User: The target is a polymerase nucleotidyl transferase domain-containing protein from Betaproteobacteria: MGTLDTLHSKRKEILDTAARHGARNVRVFGSVARGSDTDESDIDLLVEFEPDRSLYDLVGLQLDIESLLGRRADVVTEGSLSTYLRERVLAEAFPL

The starting binder is a nanobody: QVQLQESGGGLVQAGGSLRLSCAASAAISSFSAVGWYRQAPGKERAAAAAADDDGNTAAADSVKGRFTISRDNAKNTVYLQMNSLKPEDTAVYYCAADDGSPGGYMYWGQGTQVTVSS

A model of the two together, with the target as the first chain:
Amino acid sequence: MGTLDTLHSKRKEILDTAARHGARNVRVFGSVARGSDTDESDIDLLVEFEPDRSLYDLVGLQLDIESLLGRRADVVTEGSLSTYLRERVLAEAFPL
Amino acid sequence: QVQLQESGGGLVQAGGSLRLSCAASAAISSFSAVGWYRQAPGKERAAAAAADDDGNTAAADSVKGRFTISRDNAKNTVYLQMNSLKPEDTAVYYCAADDGSPGGYMYWGQGTQVTVSS
Repeated sequence: MGTLDTLHSKRKEILDTAARHGARNVRVFGSVARGSDTDESDIDLLVEFEPDRSLYDLVGLQLDIESLLGRRADVVTEGSLSTYLRERVLAEAFPL
Repeated sequence: QVQLQESGGGLVQAGGSLRLSCAASAAISSFSAVGWYRQAPGKERAAAAAADDDGNTAAADSVKGRFTISRDNAKNTVYLQMNSLKPEDTAVYYCAADDGSPGGYMYWGQGTQVTVSS
């Protein structure tokens, strides 16, 4: 079972976790989205936070996703992406 | 422009303790959140602990119960108390802060090395 299949099998749990931290519109990007991931690859998620959420919510979500999946996760927002990366990430990202 | 400067890293024996400090150039009482990240050799930077402006804290499972984040508004300093250190805690530790401004800009320190010997 590949990484993306694992993410889909836990979709409800991942989305519920995101909602608890005020995040929505959860999308997958990076090597998993491109199909080039390995078992060592990070899980890259792009999310949108409600207004008034902070670094605490970002870290909290990242830590909870890592605990849920047993793998390193990197959680980002559109605003946190460099101009160079933003276009590429948005083009490849797809809803979980 | 906010500047963050970490200190307190060094070499310590396994089982030992260190307290990292992060001095800020602006009042830390104005930050929505503060946190500590770490980057182990050959690994990517990972979140270790964070605190919001209401005193709530979060910590990675690997450090829970051993690391405590805190802040002292009078000294304008964020701390990471690290107890029961293990060789796998060896990393460069970075302080981070979120000032709550529009756009969600985060400030980062330059990092301080922690090396835990067995």

Where does it sit?

Model: It covers the target's helical residues L55, Y56 and V59, with loop residues S54 and R72 at the margins. Numbering is sequential along each chain, not an antibody scheme. All structures and outcomes here are computed, with designs judged at the interface, and none is measured. Mutations are always in the binder, and each candidate is compared with the template, the best design so far.

User: What about D52E with D98N? D52 in CDR2 rests against target Y56, while D98 in CDR3 contacts target S54 and hydrogen-bonds to the L55 backbone.

Model: The pair is predicted to be severely damaging, and no reliable complex emerges. A longer side chain at 52 or a weaker hydrogen-bond acceptor at 98 could be responsible.

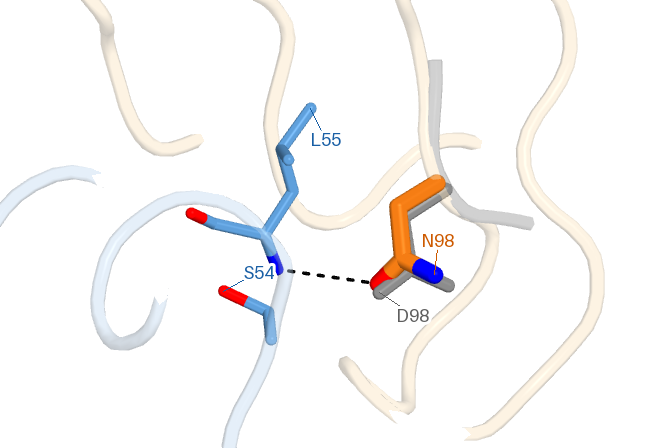
D98N beside target S54 and L55, with old side chains gray, new ones orange and target residues blue. Here and below, any dashes link polar atoms that lie close in one sampled model; the text counts only contacts that most of the models share.

User: And P102V with G103N, at CDR3 positions lacking steady target contact?

Model: This is a better predicted binder and becomes the template. V102 nestles against target F49, R53, S54 and L58, N103 hydrogen-bonds to the F49 and G79 backbones, and both bond to T77. Two hydrogen bonds disappear elsewhere, but anchoring an idle loop probably outweighs that.

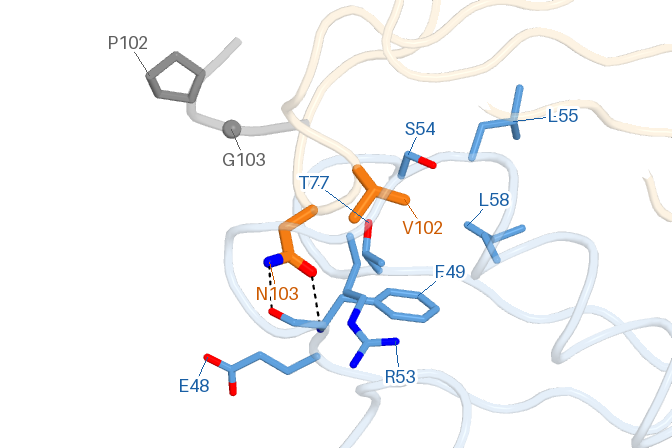
P102V and G103N near target F49, R53 and T77.

User: Next are S32D, A33I and A97G. In CDR1, S32 grazes target S54 and A33 contacts L55 and Y56; A97 in CDR3 brushes L55.

Model: They rank far worse, with no dependable placement. Isoleucine may crowd the target helix, or glycine may loosen the base of CDR3.

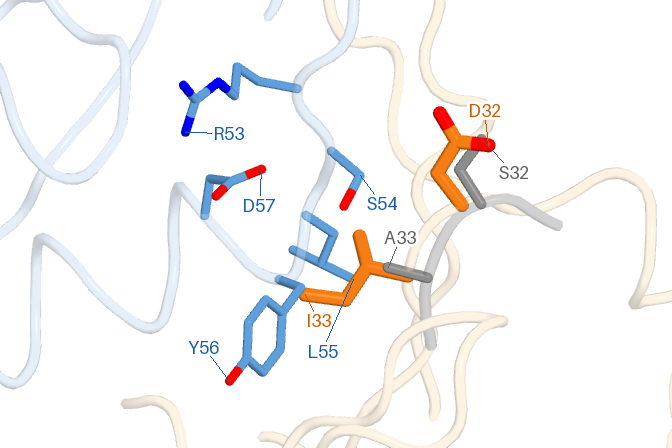
A33I and S32D overlaid on the template's pose near target S54, L55 and Y56.

User: How about V34I in CDR1 and A96F in CDR3? Both original residues just reach target L55.

Model: They are predicted to be tolerated without gain, so the template stays. F96 meets target V59 while binder A47 loses it, suggesting an even trade.

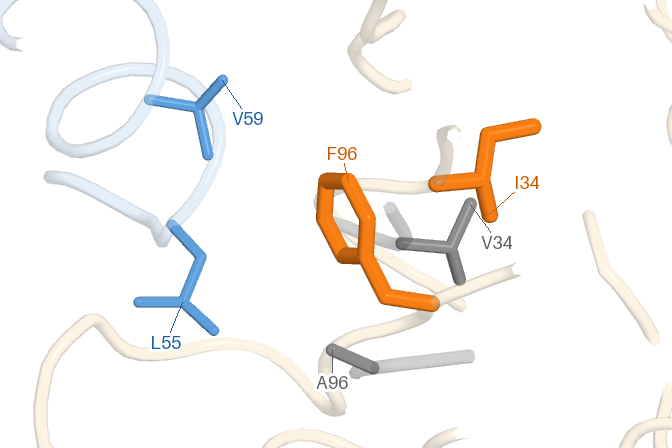
A96F and V34I with target L55 and V59.

User: Take A50G and G104A. A50 in CDR2 lies against target Y56 and V59; G104 in CDR3 skims T77, G79 and S80.

Model: The result is a predicted loss. G50 hardly reaches either partner, so the missing methyl may have filled useful hydrophobic space. A104, which only brushes target G79, could contribute too.

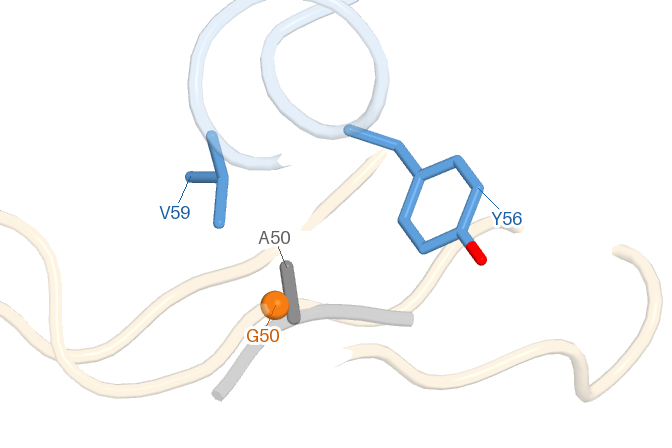
A50G beside target Y56 and V59.

User: What of S101G and M106I in CDR3? S101 has no steady partner, and M106 contacts target L55.

Model: These rank better and are carried forward. Both new residues touch the target only lightly, but binder T57 and D61 regain hydrogen bonds to target Y56 and S67. Other contacts vanish, so the cause is unclear.

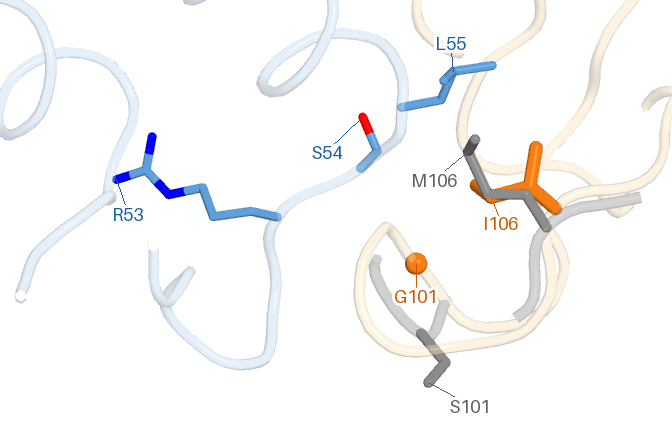
M106I and S101G near target R53, S54 and L55.

User: Now A50Y, A59W and D98L. Binder A50 contacts target Y56 and V59, binder A59 in CDR2 grazes L63, and D98 bonds to the L55 backbone.

Model: This is a much poorer predicted binder, with no trustworthy pose. Leucine cannot make aspartate's hydrogen bond, and the aromatic rings may not fit.

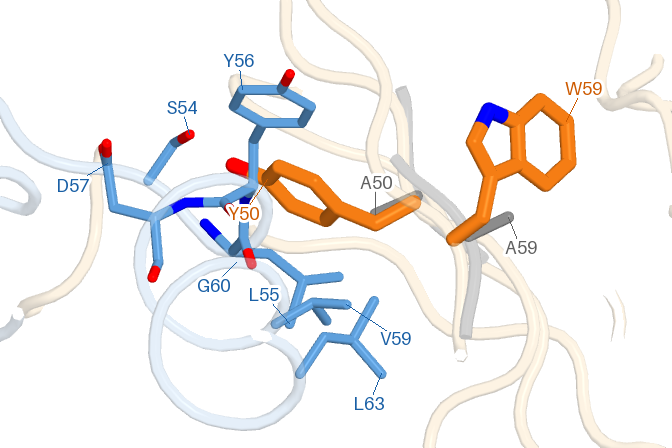
A50Y and A59W overlaid on the template's pose near target Y56, V59 and L63.

User: And A33L, D52N and A58P? All three binder positions contact target Y56, and A33 also meets L55.

Model: The set is computed to be highly unfavorable, and the pose is uncertain. Added bulk, lost charge or proline's constraint on CDR2 might each disturb the fit around the tyrosine.

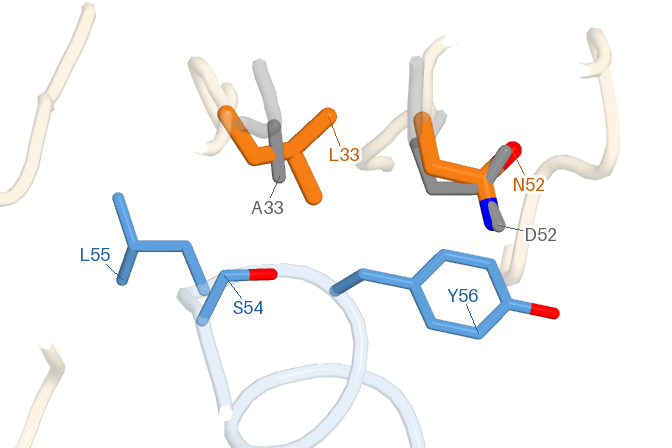
A33L and D52N near target S54, L55 and Y56.

User: Consider N56Y, A59I, D98W and I106R. Binder N56 in CDR2 lies on target Y56, binder A59 brushes L63, D98 bonds to L55, and I106 grazes L55.

Model: A large predicted loss follows, without a credible complex. Every side chain grows, and the aspartate's hydrogen bond is forfeited, but no single cause can be isolated.

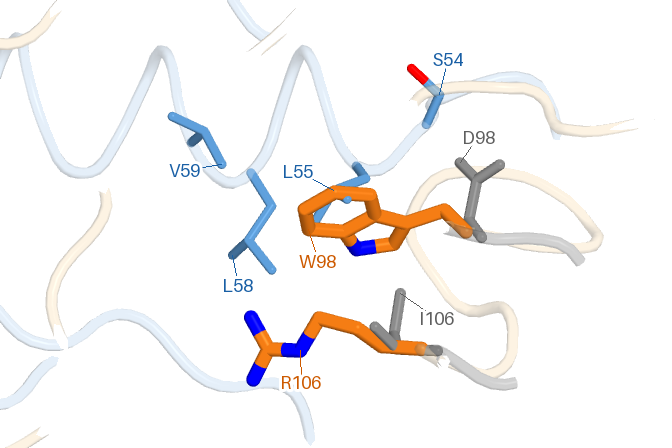
D98W and I106R overlaid on the template's pose near target S54, L55 and L58.

User: What about S32D, A33G and A58I? S32 skims target S54, A33 contacts L55 and Y56, and A58 contacts Y56.

Model: The combination is predicted to be advantageous and becomes the template. I58 spans target Y56 and V59, G33 recedes, and V102 gains L55. Branched hydrophobic bulk plausibly suits 58, while glycine may make room for the helix. D32 still only grazes S54, and is unlikely to explain its earlier loss alone.

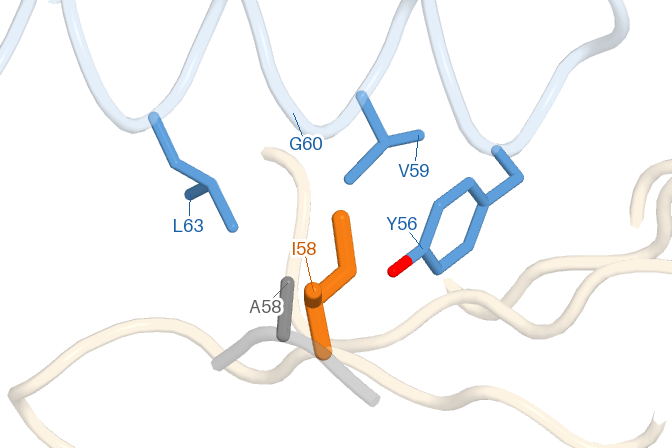
A58I with target Y56, V59, G60 and L63.

User: Next, A51V and V102W. A51 in CDR2 brushes target Y56. V102 contacts F49, R53, S54, L55 and L58, and hydrogen-bonds to R53 and T77.

Model: The ranking is about level, so neither is kept. V51 still brushes Y56, and W102 retains only F49. New contacts from N103 to target E48 and T77 may compensate.

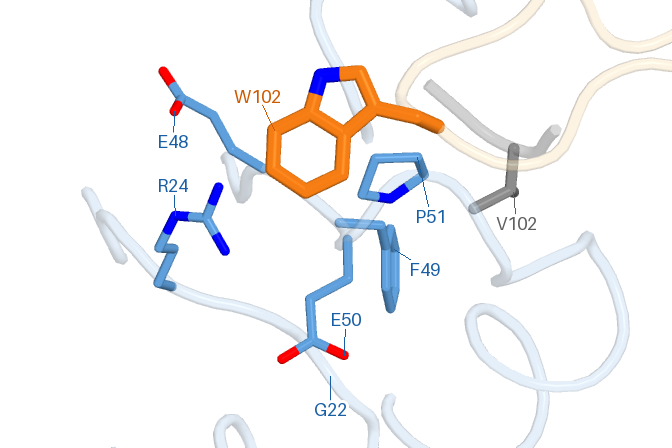
V102W near target E48, F49 and E50.

User: And V102W with I58M, replacing the isoleucine on target Y56 and V59?

Model: That ranks worse. M58 keeps both partners and adds target G60, but W102 has no steady contact and N103 loses F49. In both candidates, tryptophan appears unable to occupy valine's niche, though methionine may share the cost here.

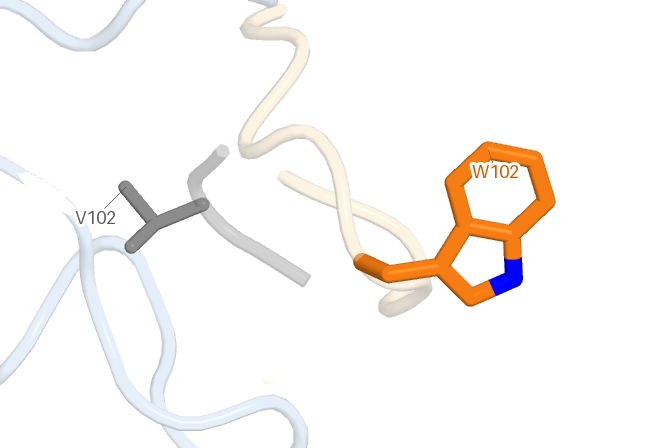
V102W, with no target residue close enough to draw.

User: How about I28V in CDR1 with D99K, G100N and Y105E in CDR3? Only Y105 reaches the target, grazing G79.

Model: They bring a predicted gain and enter the template. E105 still grazes G79 and the others stay clear, so contacts do not explain it. Loop shape or charge might.

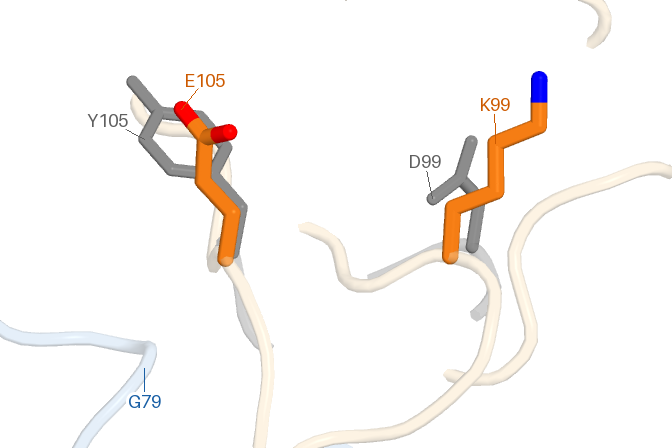
Y105E and D99K with target G79.

User: Then D32L and N103H? D32 skims target S54; N103 lies against F49 and bonds to the F49 and G79 backbones.

Model: This is a poorer predicted binder. L32 still skims S54. H103 keeps F49 and adds target P51 but loses the G79 bond, and neighboring hydrogen bonds to T77 and S80 go too. The ring may displace the loop.

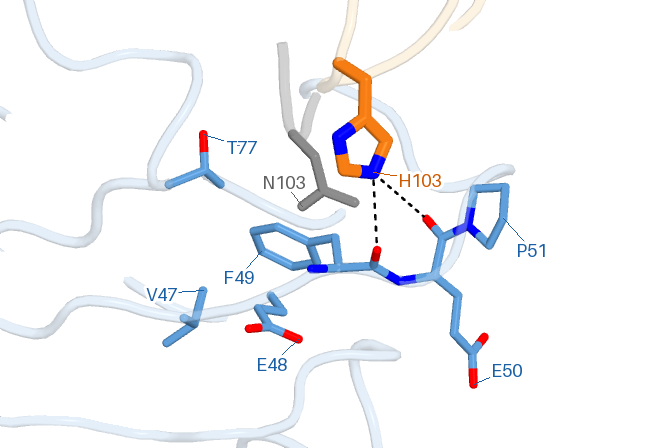
N103H near target F49, P51 and T77.

User: What about I58T and I106Q? I58 covers target Y56 and V59, and I106 now rests on S80.

Model: These are computed to be unfavorable. T58 loses V59, Q106 makes only glancing contacts, and CDR3 loses hydrogen bonds to target T77, G79 and S80. Polar side chains probably fill these spots less well.

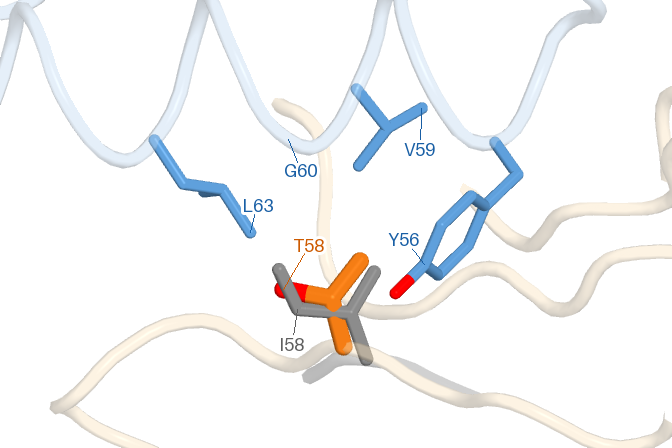
I58T with target Y56, V59, G60 and L63.

User: And G33W with G104Y? G33 lightly touches target S54, L55 and Y56, and G104 shares a backbone hydrogen bond with S80.

Model: They rank far worse, with no convincing placement. Either glycine may mark a spot too tight for a ring.

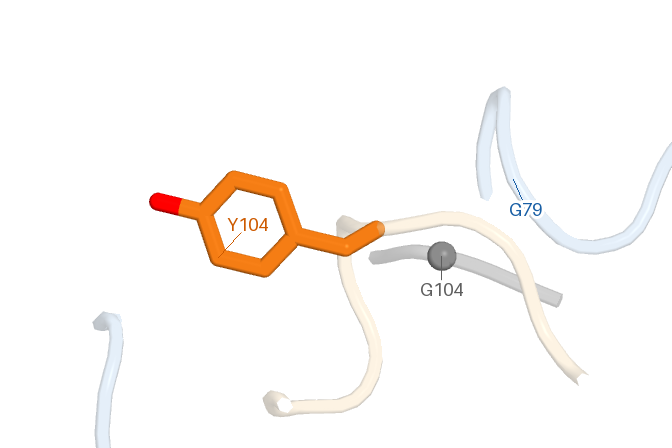
G104Y beside target G79.

User: What about replacing those same glycines through G33Y and G104N, plus D98Q at the contact with target S54 and L55?

Model: The predicted loss is large. Y33 reaches target L55, Y56 and V59, and Q98 keeps the L55 hydrogen bond, but N104 has no steady contact. Binder Y37, A47 and A50 all lose V59, suggesting that the tyrosine wedges the surfaces apart.

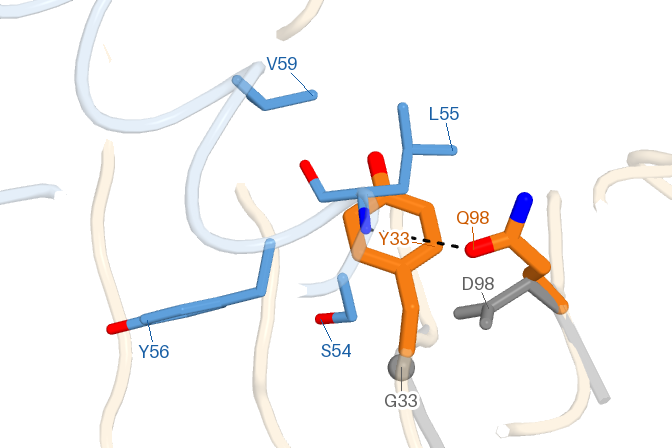
D98Q and G33Y near target S54, L55, Y56 and V59.

User: Which design is best overall, and what does this target want?

Model: The template completed by I28V, D99K, G100N and Y105E is a far better predicted binder than the start, with a confidently modelled interface: QVQLQESGGGLVQAGGSLRLSCAASAAVSSFDGVGWYRQAPGKERAAAAAADDDGNTIAADSVKGRFTISRDNAKNTVYLQMNSLKPEDTAVYYCAADKNGVNGEIYWGQGTQVTVSS

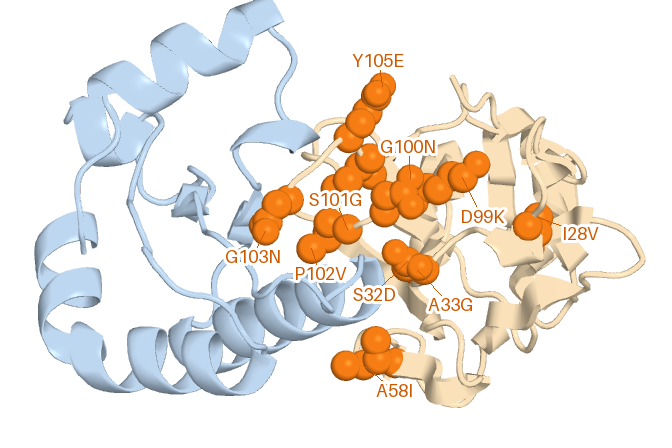
The final complex, with the target pale blue, the binder pale orange and changed side chains as orange spheres.

The predictions favor a close fit around target Y56 and V59. Binder Y37, A47 and A50 meet V59, D52 and N56 flank Y56, and the branched hydrophobic I58 bridges both. Framework R45 and A46 hold target R72.

In CDR3, they favor aspartate at 98 against the target's L55 backbone, compact valine at 102 beside F49, and asparagine at 103 for backbone hydrogen bonds. Glycine at 104 and isoleucine at 106 suit target S80.

They disfavor bulk at binder positions 33 and 104, glycine or tyrosine at 50, polar replacements at 58 and 106, and substitution of D52 or D98. Because these mutations come in groups, each individual preference remains an inference.